# Fitting a nanobody to a helical site on a Streptomyces OmpR/PhoB-type domain

The target, an OmpR/PhoB-type domain-containing protein from Streptomyces, offers little grease to hold. The site is mostly helical, with small alanines set among acidic, basic and polar side chains. A binder has to bury that modest nonpolar surface without stranding the charges around it.

Target sequence: MLVARLRALARRAAAVAPPVLAGSDLSLDVAGRVCRRAGARVELTPREFAVLELLARRAGQAVSKTDLLYHAWPDEAVDPNLVEAHVSALRKKVDAAFHRKSLQTVRGIGYRLVDDRERD

Starting nanobody: QVQLQESGGGLVQAGGSLRLSCAASGSISDNDVVGWYRQAPGKQREFVAISASGDTFYAGSVKGRFTISRDNAKNTVYLQMNSLEPEDTAVYYCNVEQGAGQYWGQGTQVTVSA

In silico complex, binder last:
């Protein structure tokens, strides 16, 4: 019965993952590779998902461009512009499309994911 | 699955121009991330240009000289390369991030003679 319960929880997580931050309408199902904002599925590329995953795992904390590069591009010597490009795409897909501002630039450090509804 | 085929490479003199094309076997949309990379002999593949959600980004060494563009109706990505320098000599690869996949072309050789 435990296996069936674990499978039921996985199915629920794939359909409705818990919010990234308490009270947030942004959720990320890592196992199912599903992102939702305000209940709507948001389609992300593999690199966009990887970037958002680290930001979500460290939600509320500034994450450096270097850490994002190592997480999303682990076997390559790559340009920080790749992180900037994918954060720009994420902002359009998960923020602008929903009139939100949850992906912050932290000048001199990198990026941070917050629950911007606390400011409304 | 998306298959990518680059074309438009060749031999050009320094100061010249080339336009690379990357034809995709499937549909490309604005949600897809498209880009160009290059690899010179004995070096690691390096970022050249990327187009993501209507924004474009360039490596510092090519900014102002190269322009990435796309025509989604033709499922094609372009790289306009102007003011070419011998240091731009490399195999150029197209890359598309779409859905859960990342796809690469076979590459096209660009050779810039002094």
């Amino acid at each position: 019965m435990l296996v069936a319960r674990l499978r039921a929880l996985a199915r629920r997580a794939a359909a409705v993952a818990p919010p990234v931050l308490a009270g947030s309408d942004l959720s990320l199902d890592v196992a199912g590779r599903v992102c939702r904002r305000a209940g709507a599925r948001v389609e992300l590329t593999p690199r966009e998902f990887a970037v958002l995953e680290l930001l979500a795992r460290r939600a509320g904390q500034a994450v450096s461009k270097t850490d994002l590069l190592y997480h999303a591009w682990p076997d390559e010597a790559v340009d920080p512009n790749l992180v900037e490009a994918h954060v720009s795409a994420l902002r359009k897909k998960v923020d602008a499309a929903f009139h939100r501002k949850s992906l912050q630039t932290v000048r001199g450090i990198g990026y941070r994911l917050v629950d911007d509804r606390e400011r409304d | 699955q998306v298959q990518l085929q680059e074309s438009g490479g060749g031999l050009v003199q320094a100061g010249g121009s080339l336009r690379l094309s990357c034809a995709a076997s499937g549909s490309i949309s604005d949600n897809d991330v498209v880009g160009w990379y290059r690899q010179a002999p004995g070096k690691q593949r390096e970022f050249v240009a990327i187009s993501a959600s209507g924004d474009t980004f360039y490596a510092g060494s090519v900014k102002g000289r190269f322009t990435i563009s796309r025509d989604n109706a033709k499922n094609t990505v372009y790289l306009q390369m102007n003011s070419l320098e011998p240091e731009d000599t490399a195999v150029y690869y197209c890359n598309v991030e779409q859905g859960a996949g990342q796809y690469w072309g076979q590459g096209t050789q660009v050779t810039v003679s002094a």

All structures here are computer models, and every binding outcome is predicted from them rather than measured. Numbering is sequential along each chain and follows no antibody scheme.

At the start, the binder's CDR2 lies along the target helix spanning Asn81 to Lys93, with framework Phe47 near one end and CDR1 near the other. CDR3 meets target Thr45, Arg47 and His86. Every replacement is in the binder, and each mutant is built from and compared with the current lead, initially this nanobody.

## Ser53 to Ile and Glu97 to Tyr

If we introduce Ser53 to Ile in CDR2 and Glu97 to Tyr in CDR3, we see far looser predicted binding. In the lead, Ser53 sits against target Ala89 and Lys92, while Glu97 hydrogen-bonds to target Thr45 and His86. The mutant has no reliable pose. Extra bulk may disrupt either spot.

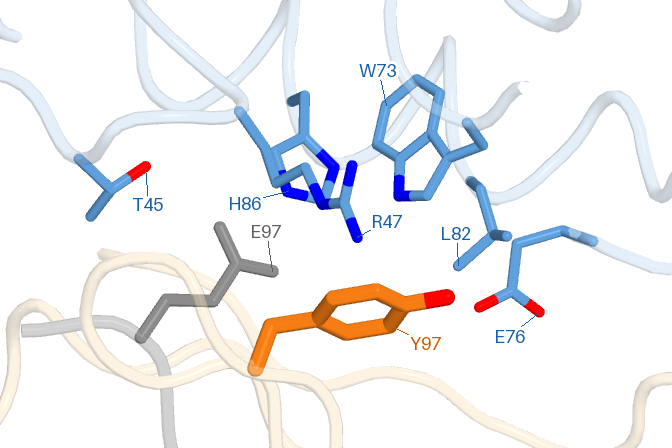
Glu97 to Tyr near target Thr45, Arg47 and His86, with the old side chain gray, the new one orange and target residues blue. The close-ups each come from a single predicted structure, whose polar contacts are dashed; the discussion ignores those that don't recur across predictions.

## Ile50 to Glu

Predicted affinity after Ile50 to Glu in CDR2 is sharply reduced. The isoleucine rests on target Ala85, and with glutamate the model finds no convincing complex. Burying a carboxylate against a methyl group probably costs hydration with nothing in return.

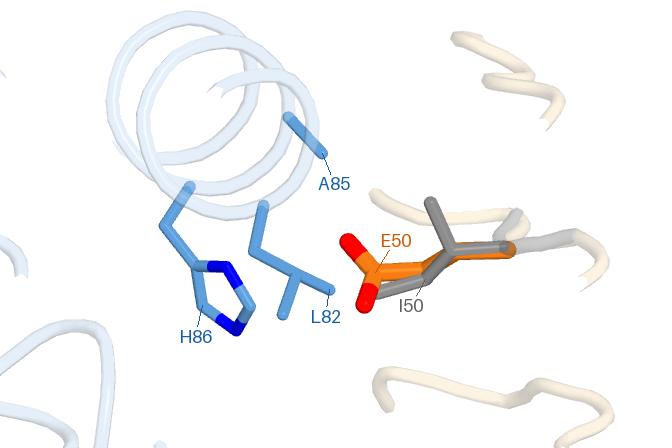
Ile50 to Glu, laid onto the earlier design's pose, with target Leu82, Ala85 and His86.

## Gly54 to Arg and Phe57 to Leu

With Gly54 to Arg and Phe57 to Leu engineered into CDR2, the target is expected to find a much looser partner. Gly54 grazes target Lys92, and Phe57 covers target Glu84, Ala85 and Ser88. The mutant's placement is uncertain, but arginine could repel the lysine and leucine lacks the ring's flat face.

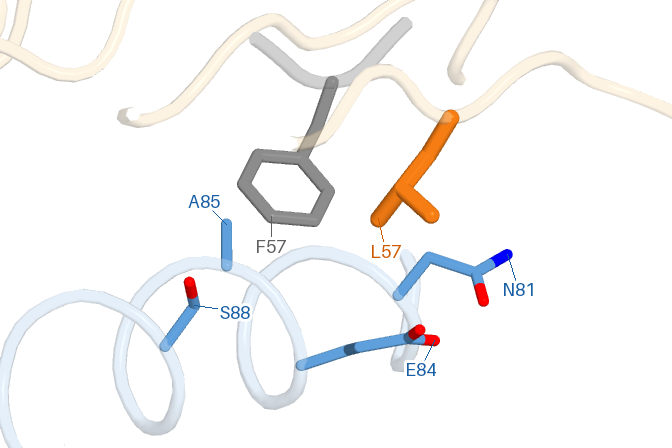
Phe57 to Leu with target Asn81, Glu84, Ala85 and Ser88.

## Gly54 to Asp and Phe57 to Thr

Introducing Gly54 to Asp and Phe57 to Thr gives looser modelled binding. Asp54 only brushes target Lys92, forming no salt bridge. Thr57 touches target Asn81 and Ala85 but gives up Glu84 and Ser88, and binder Ala52 leaves target Ala85. Reduced cover of the helix may outweigh gains elsewhere, including a salt bridge from binder Glu97 to target Arg47.

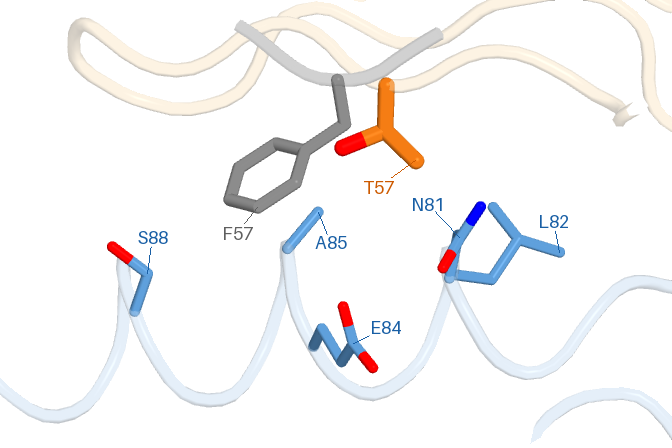
Phe57 to Thr with target Asn81, Glu84, Ala85 and Ser88.

## Phe57 to Lys and Ala100 to Asp

Computed affinity falls steeply after Phe57 to Lys and, in CDR3, Ala100 to Asp. A flexible cation replaces the ring on the target helix, and an acid replaces an alanine that skims target Pro46. Without a dependable pose, the contacts cannot tell us which matters.

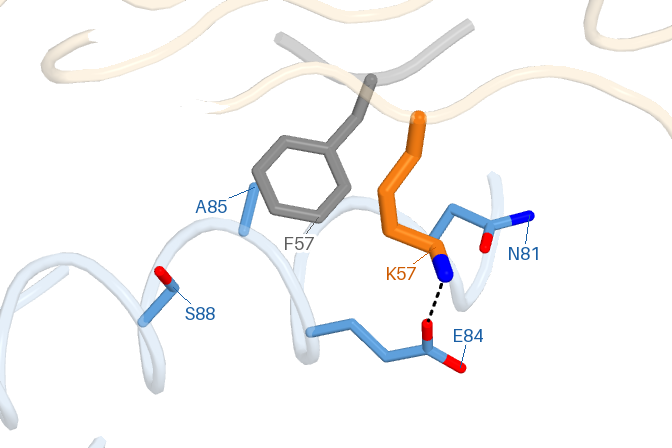
Phe57 to Lys with target Glu84, Ala85 and Ser88.

## Phe57 to Val and Gln102 to Asp

If Phe57 to Val and CDR3's Gln102 to Asp are built in, the target should find a looser partner, by prediction. Asp102 turns a hydrogen bond with target Arg47 into a salt bridge. Valine, like threonine, reaches target Asn81 and Ala85 but loses Glu84 and Ser88. The charge pair seemingly cannot make up for the missing ring.

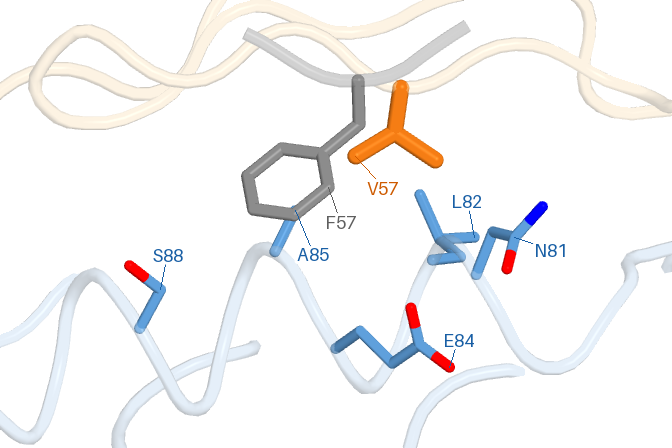
Phe57 to Val with target Asn81, Glu84, Ala85 and Ser88.

## Val33 to Ile and Phe57 to Tyr

If we introduce Val33 to Ile in CDR1 and Phe57 to Tyr, predicted binding tightens. Valine scarcely reaches the target, whereas isoleucine settles against target Glu48, His86 and Ala89, plausibly filling a gap. Tyr57 keeps a ring over target Glu84 and Ala85, exchanging Ser88 for Asn81.

Binder Gly99 gains a backbone hydrogen bond to target Thr45, while binder Asn31 and Ser53 lose theirs to target Lys93 and Lys92. The credit is shared, and both replacements enter the current lead.

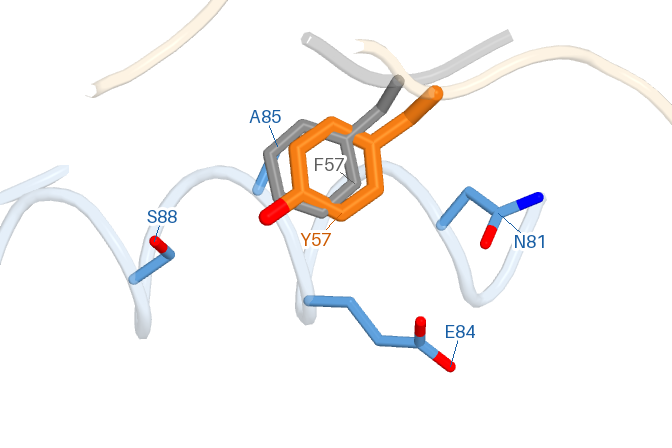
Phe57 to Tyr with target Asn81, Glu84, Ala85 and Ser88.

## Ile33 to Pro

Predicted affinity after Ile33 to Pro is reduced. Proline makes only glancing contact with target Glu48 and His86, and binder Gly99 loses its bond to target Thr45. The ring probably lacks isoleucine's reach and may also distort CDR1.

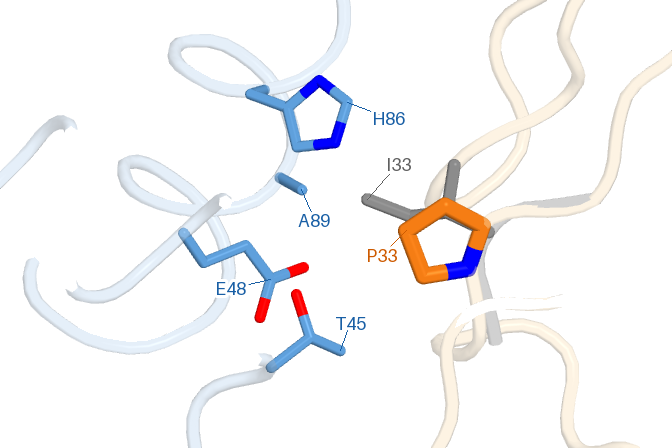
Ile33 to Pro with target Glu48, His86 and Ala89.

## Gly99 to Lys and Gly101 to Pro

Engineering Gly99 to Lys and Gly101 to Pro into CDR3 offers the target a looser predicted partner. Lys99 loses the backbone bond to target Thr45 and does not pair with target Glu43. Pro101 gives up a faint contact with target Pro46. Replacing both glycines may constrain the loop without adding grip.

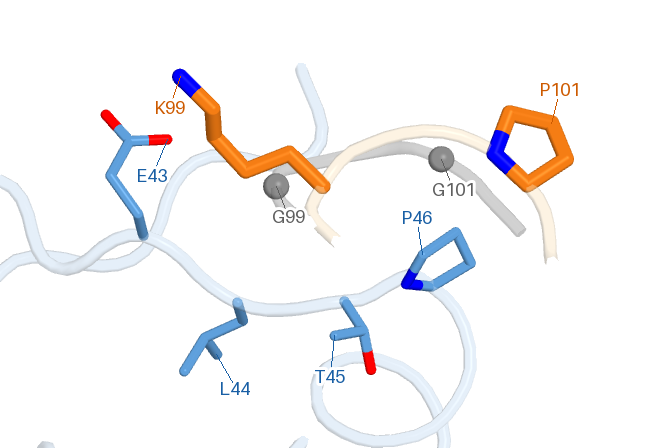
Gly99 to Lys and Gly101 to Pro with target Glu43, Leu44, Thr45 and Pro46.

## Ser53 to Gly and Tyr57 to Lys

With Ser53 to Gly and Tyr57 to Lys, we see much looser computed binding. In the current lead, Ser53 lightly contacts target Ser88, Ala89 and Lys92, and Tyr57 covers the helix. No trustworthy pose emerges, perhaps because CDR2 becomes more flexible just as it loses its ring.

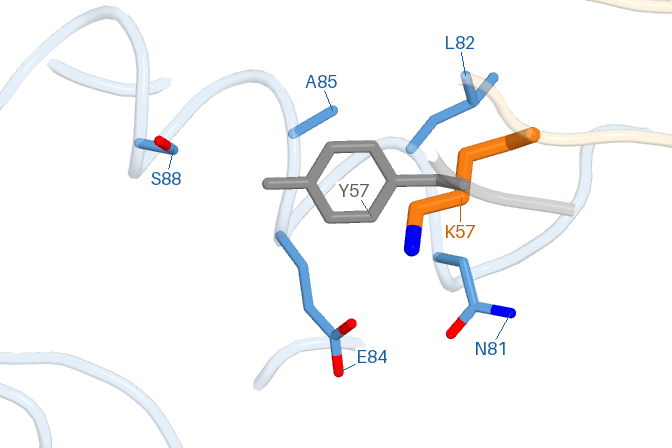
Tyr57 to Lys with target Asn81, Glu84 and Ala85.

## Asn31 to His and Gly101 to Val

Modelled affinity drops greatly after Asn31 to His in CDR1 and Gly101 to Val. Before and after, position 31 is marginally near target Lys93 and position 101 near target Pro46. These contacts do not explain the loss, though valine may resist a backbone shape that glycine allows.

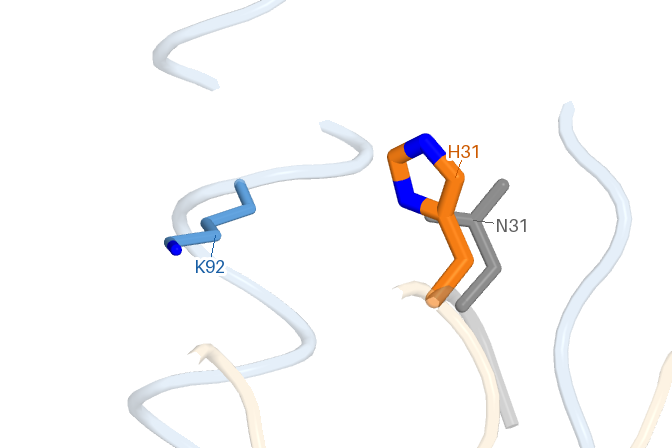
Asn31 to His with target Lys92.

## Gly99 to Tyr

If Gly99 to Tyr is engineered into this binder, the target is predicted to find it a tighter partner. The backbone bond to target Thr45 goes, but tyrosine lies against target Glu43 and hydrogen-bonds to target Arg41 and the backbone-mediated partner Arg33. Its ring and polar groups appear well suited to this charged edge. Binder Asn31 also regains target Lys93, although Ile33 slips off target Ala89. Tyr99 joins the current lead.

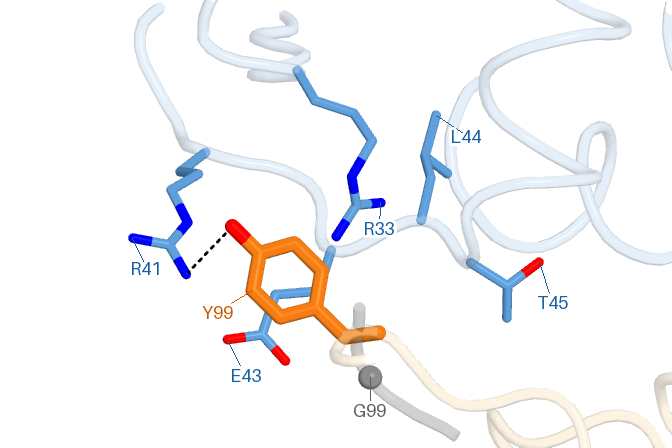
Gly99 to Tyr with target Arg33, Arg41, Glu43 and Thr45.

## Ala52 to Pro and Gln102 to Glu

If we introduce Ala52 to Pro in CDR2 and Gln102 to Glu, we see tighter predicted binding. Proline extends alanine's contact with target Ala85 to Ala89, and binder Ile50 now meets target Leu82. Glu102 converts a by now faint contact with target Arg47 into a salt bridge. Nonpolar fit and charge pairing could each contribute, and both replacements are carried forward.

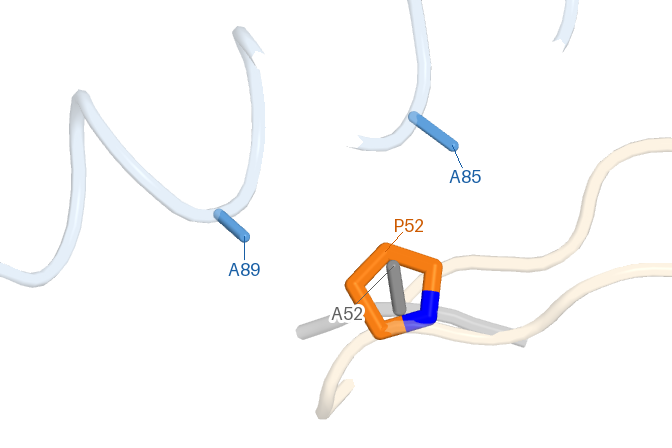
Ala52 to Pro with target Ala85 and Ala89.

## Tyr57 to Lys and Gly101 to Asp

Expected affinity after Tyr57 to Lys and Gly101 to Asp is lower. Lys57 forms a salt bridge with target Glu84 but uncovers target Ala85, and binder Tyr99 loses its bond to target Arg33. Asp101 stays at the fringe of target Pro46. An exposed ion pair may be a poor trade for a ring, though losing the glycine could also matter.

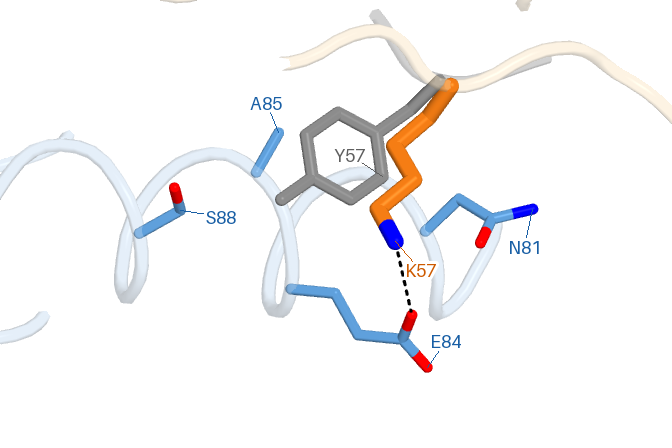
Tyr57 to Lys with target Asn81, Glu84 and Ala85.

## Pro52 to Asp and Gln98 to Ser

With Pro52 to Asp and CDR3's Gln98 to Ser, the target meets a far looser predicted partner. Asp52 gains a salt bridge to target Lys92 but abandons Ala85, and binder Ile50 comes off target Leu82. Position 98 remains peripheral to target Thr45 and Pro46. Lost nonpolar contact is the likelier cause.

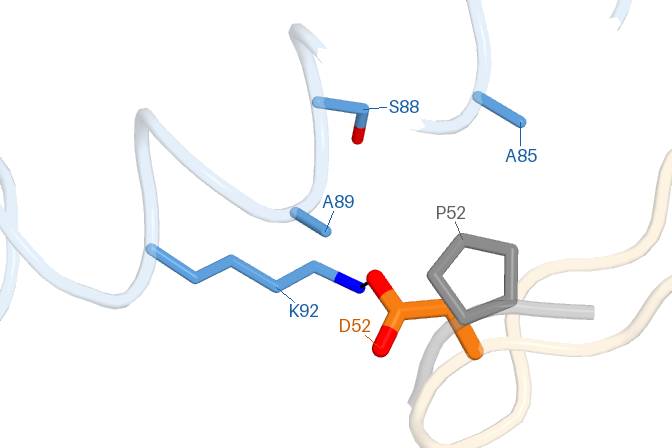
Pro52 to Asp with target Ala85, Ala89 and Lys92.

## Tyr58 to His

Introducing Tyr58 to His in CDR2 leaves modelled binding about steady. Both residues make a backbone hydrogen bond with target Asn81, so the side chain probably matters little. The lead keeps tyrosine.

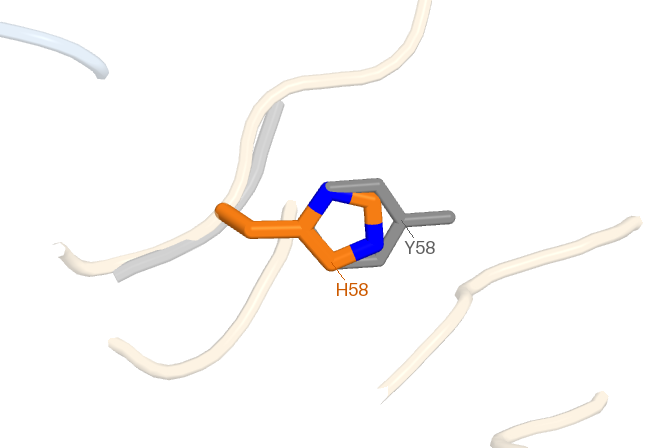
Tyr58 to His, with no target residue close enough to be drawn.

## Ile33 to Ser

Computed affinity after Ile33 to Ser is reduced. Serine makes no lasting contact where isoleucine meets target Glu48 and His86. Binder Pro52 also loses target Ala89, and Tyr99 its bond to target Arg33. As with proline, the side chain seems too short to fill the space.

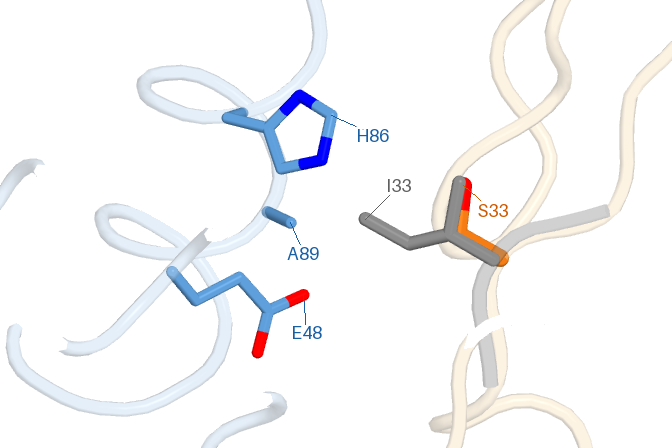
Ile33 to Ser with target Glu48, His86 and Ala89.

## Tyr57 to Phe and Tyr99 to Asn

If Tyr57 to Phe and Tyr99 to Asn are built in, the target finds an essentially unchanged partner in the model. Phe57 still covers target Glu84 and Ala85, suggesting that the hydroxyl is dispensable. Asn99 gives up target Arg33 and Arg41 but hydrogen-bonds to Glu43 while staying against it, which may compensate. Neither is retained.

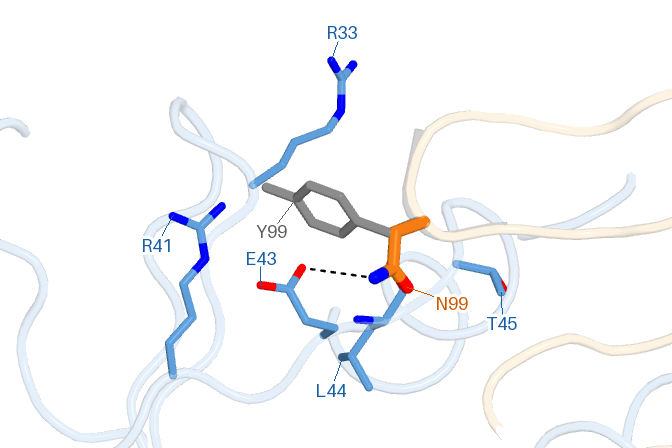
Tyr99 to Asn with target Arg33, Arg41 and Glu43.

## Tyr57 to His and Ala59 to Arg

If we introduce Tyr57 to His and Ala59 to Arg in CDR2, predicted binding holds roughly steady. Histidine preserves the ring contacts with target Asn81, Glu84 and Ala85. Arg59, like alanine, only skirts target Asp79 and forms no salt bridge. The lead stands.

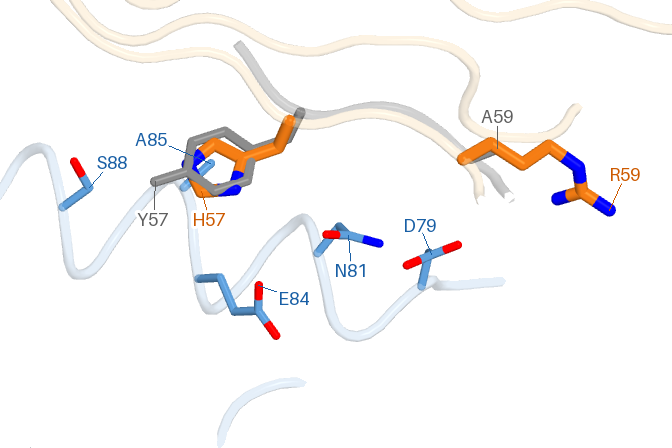
Tyr57 to His and Ala59 to Arg with target Asp79, Asn81, Glu84 and Ala85.

## The resulting design

The best design carries Val33 to Ile, Ala52 to Pro, Phe57 to Tyr, Gly99 to Tyr and Gln102 to Glu. It is predicted to bind far better than the start, with a confidently modelled interface.

Final nanobody: QVQLQESGGGLVQAGGSLRLSCAASGSISDNDIVGWYRQAPGKQREFVAISPSGDTYYAGSVKGRFTISRDNAKNTVYLQMNSLEPEDTAVYYCNVEQYAGEYWGQGTQVTVSA

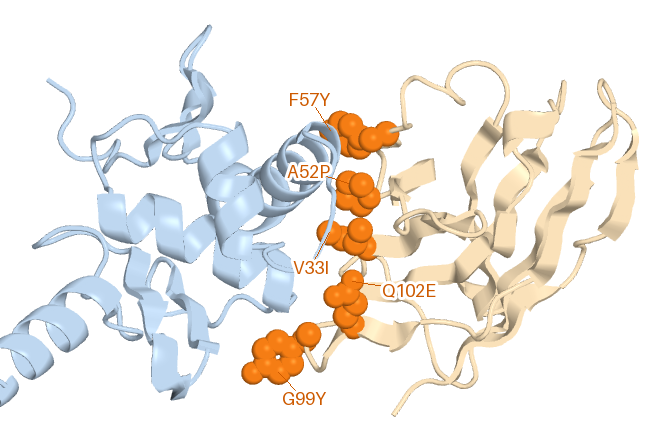
The final complex, with the target pale blue, the binder pale orange and side chains that differ from the start as orange spheres.

## What this target wants

The predictions favor nonpolar cover along the target helix: binder Ile50 at target Leu82, compact Pro52 over Ala85 and Ala89, and a side chain with isoleucine's reach at binder position 33 against target Glu48 and His86. Binder position 57 fares best with an aromatic ring, whether Tyr, Phe or His.

Around that core, the models favor polar partners. Binder position 99 suits a residue that both lies against target Glu43 and hydrogen-bonds nearby, as Tyr does and Asn apparently can. The favored design also pairs binder Glu102 with target Arg47, Asp55 with Lys92, and Glu97 with Thr45 and His86, and keeps framework Phe47 on target Asp79, Asn81 and Leu82, though none of these is tested alone.

The predictions argue against an acid at binder position 50 and against Pro or Ser at 33. Less directly, since these come from paired replacements, they discourage an acid at 52, a nonaromatic residue at 57, and replacing Ser53, Gly54 or Gly101. Above all, they caution against giving up close contact with the helix to gain a salt bridge.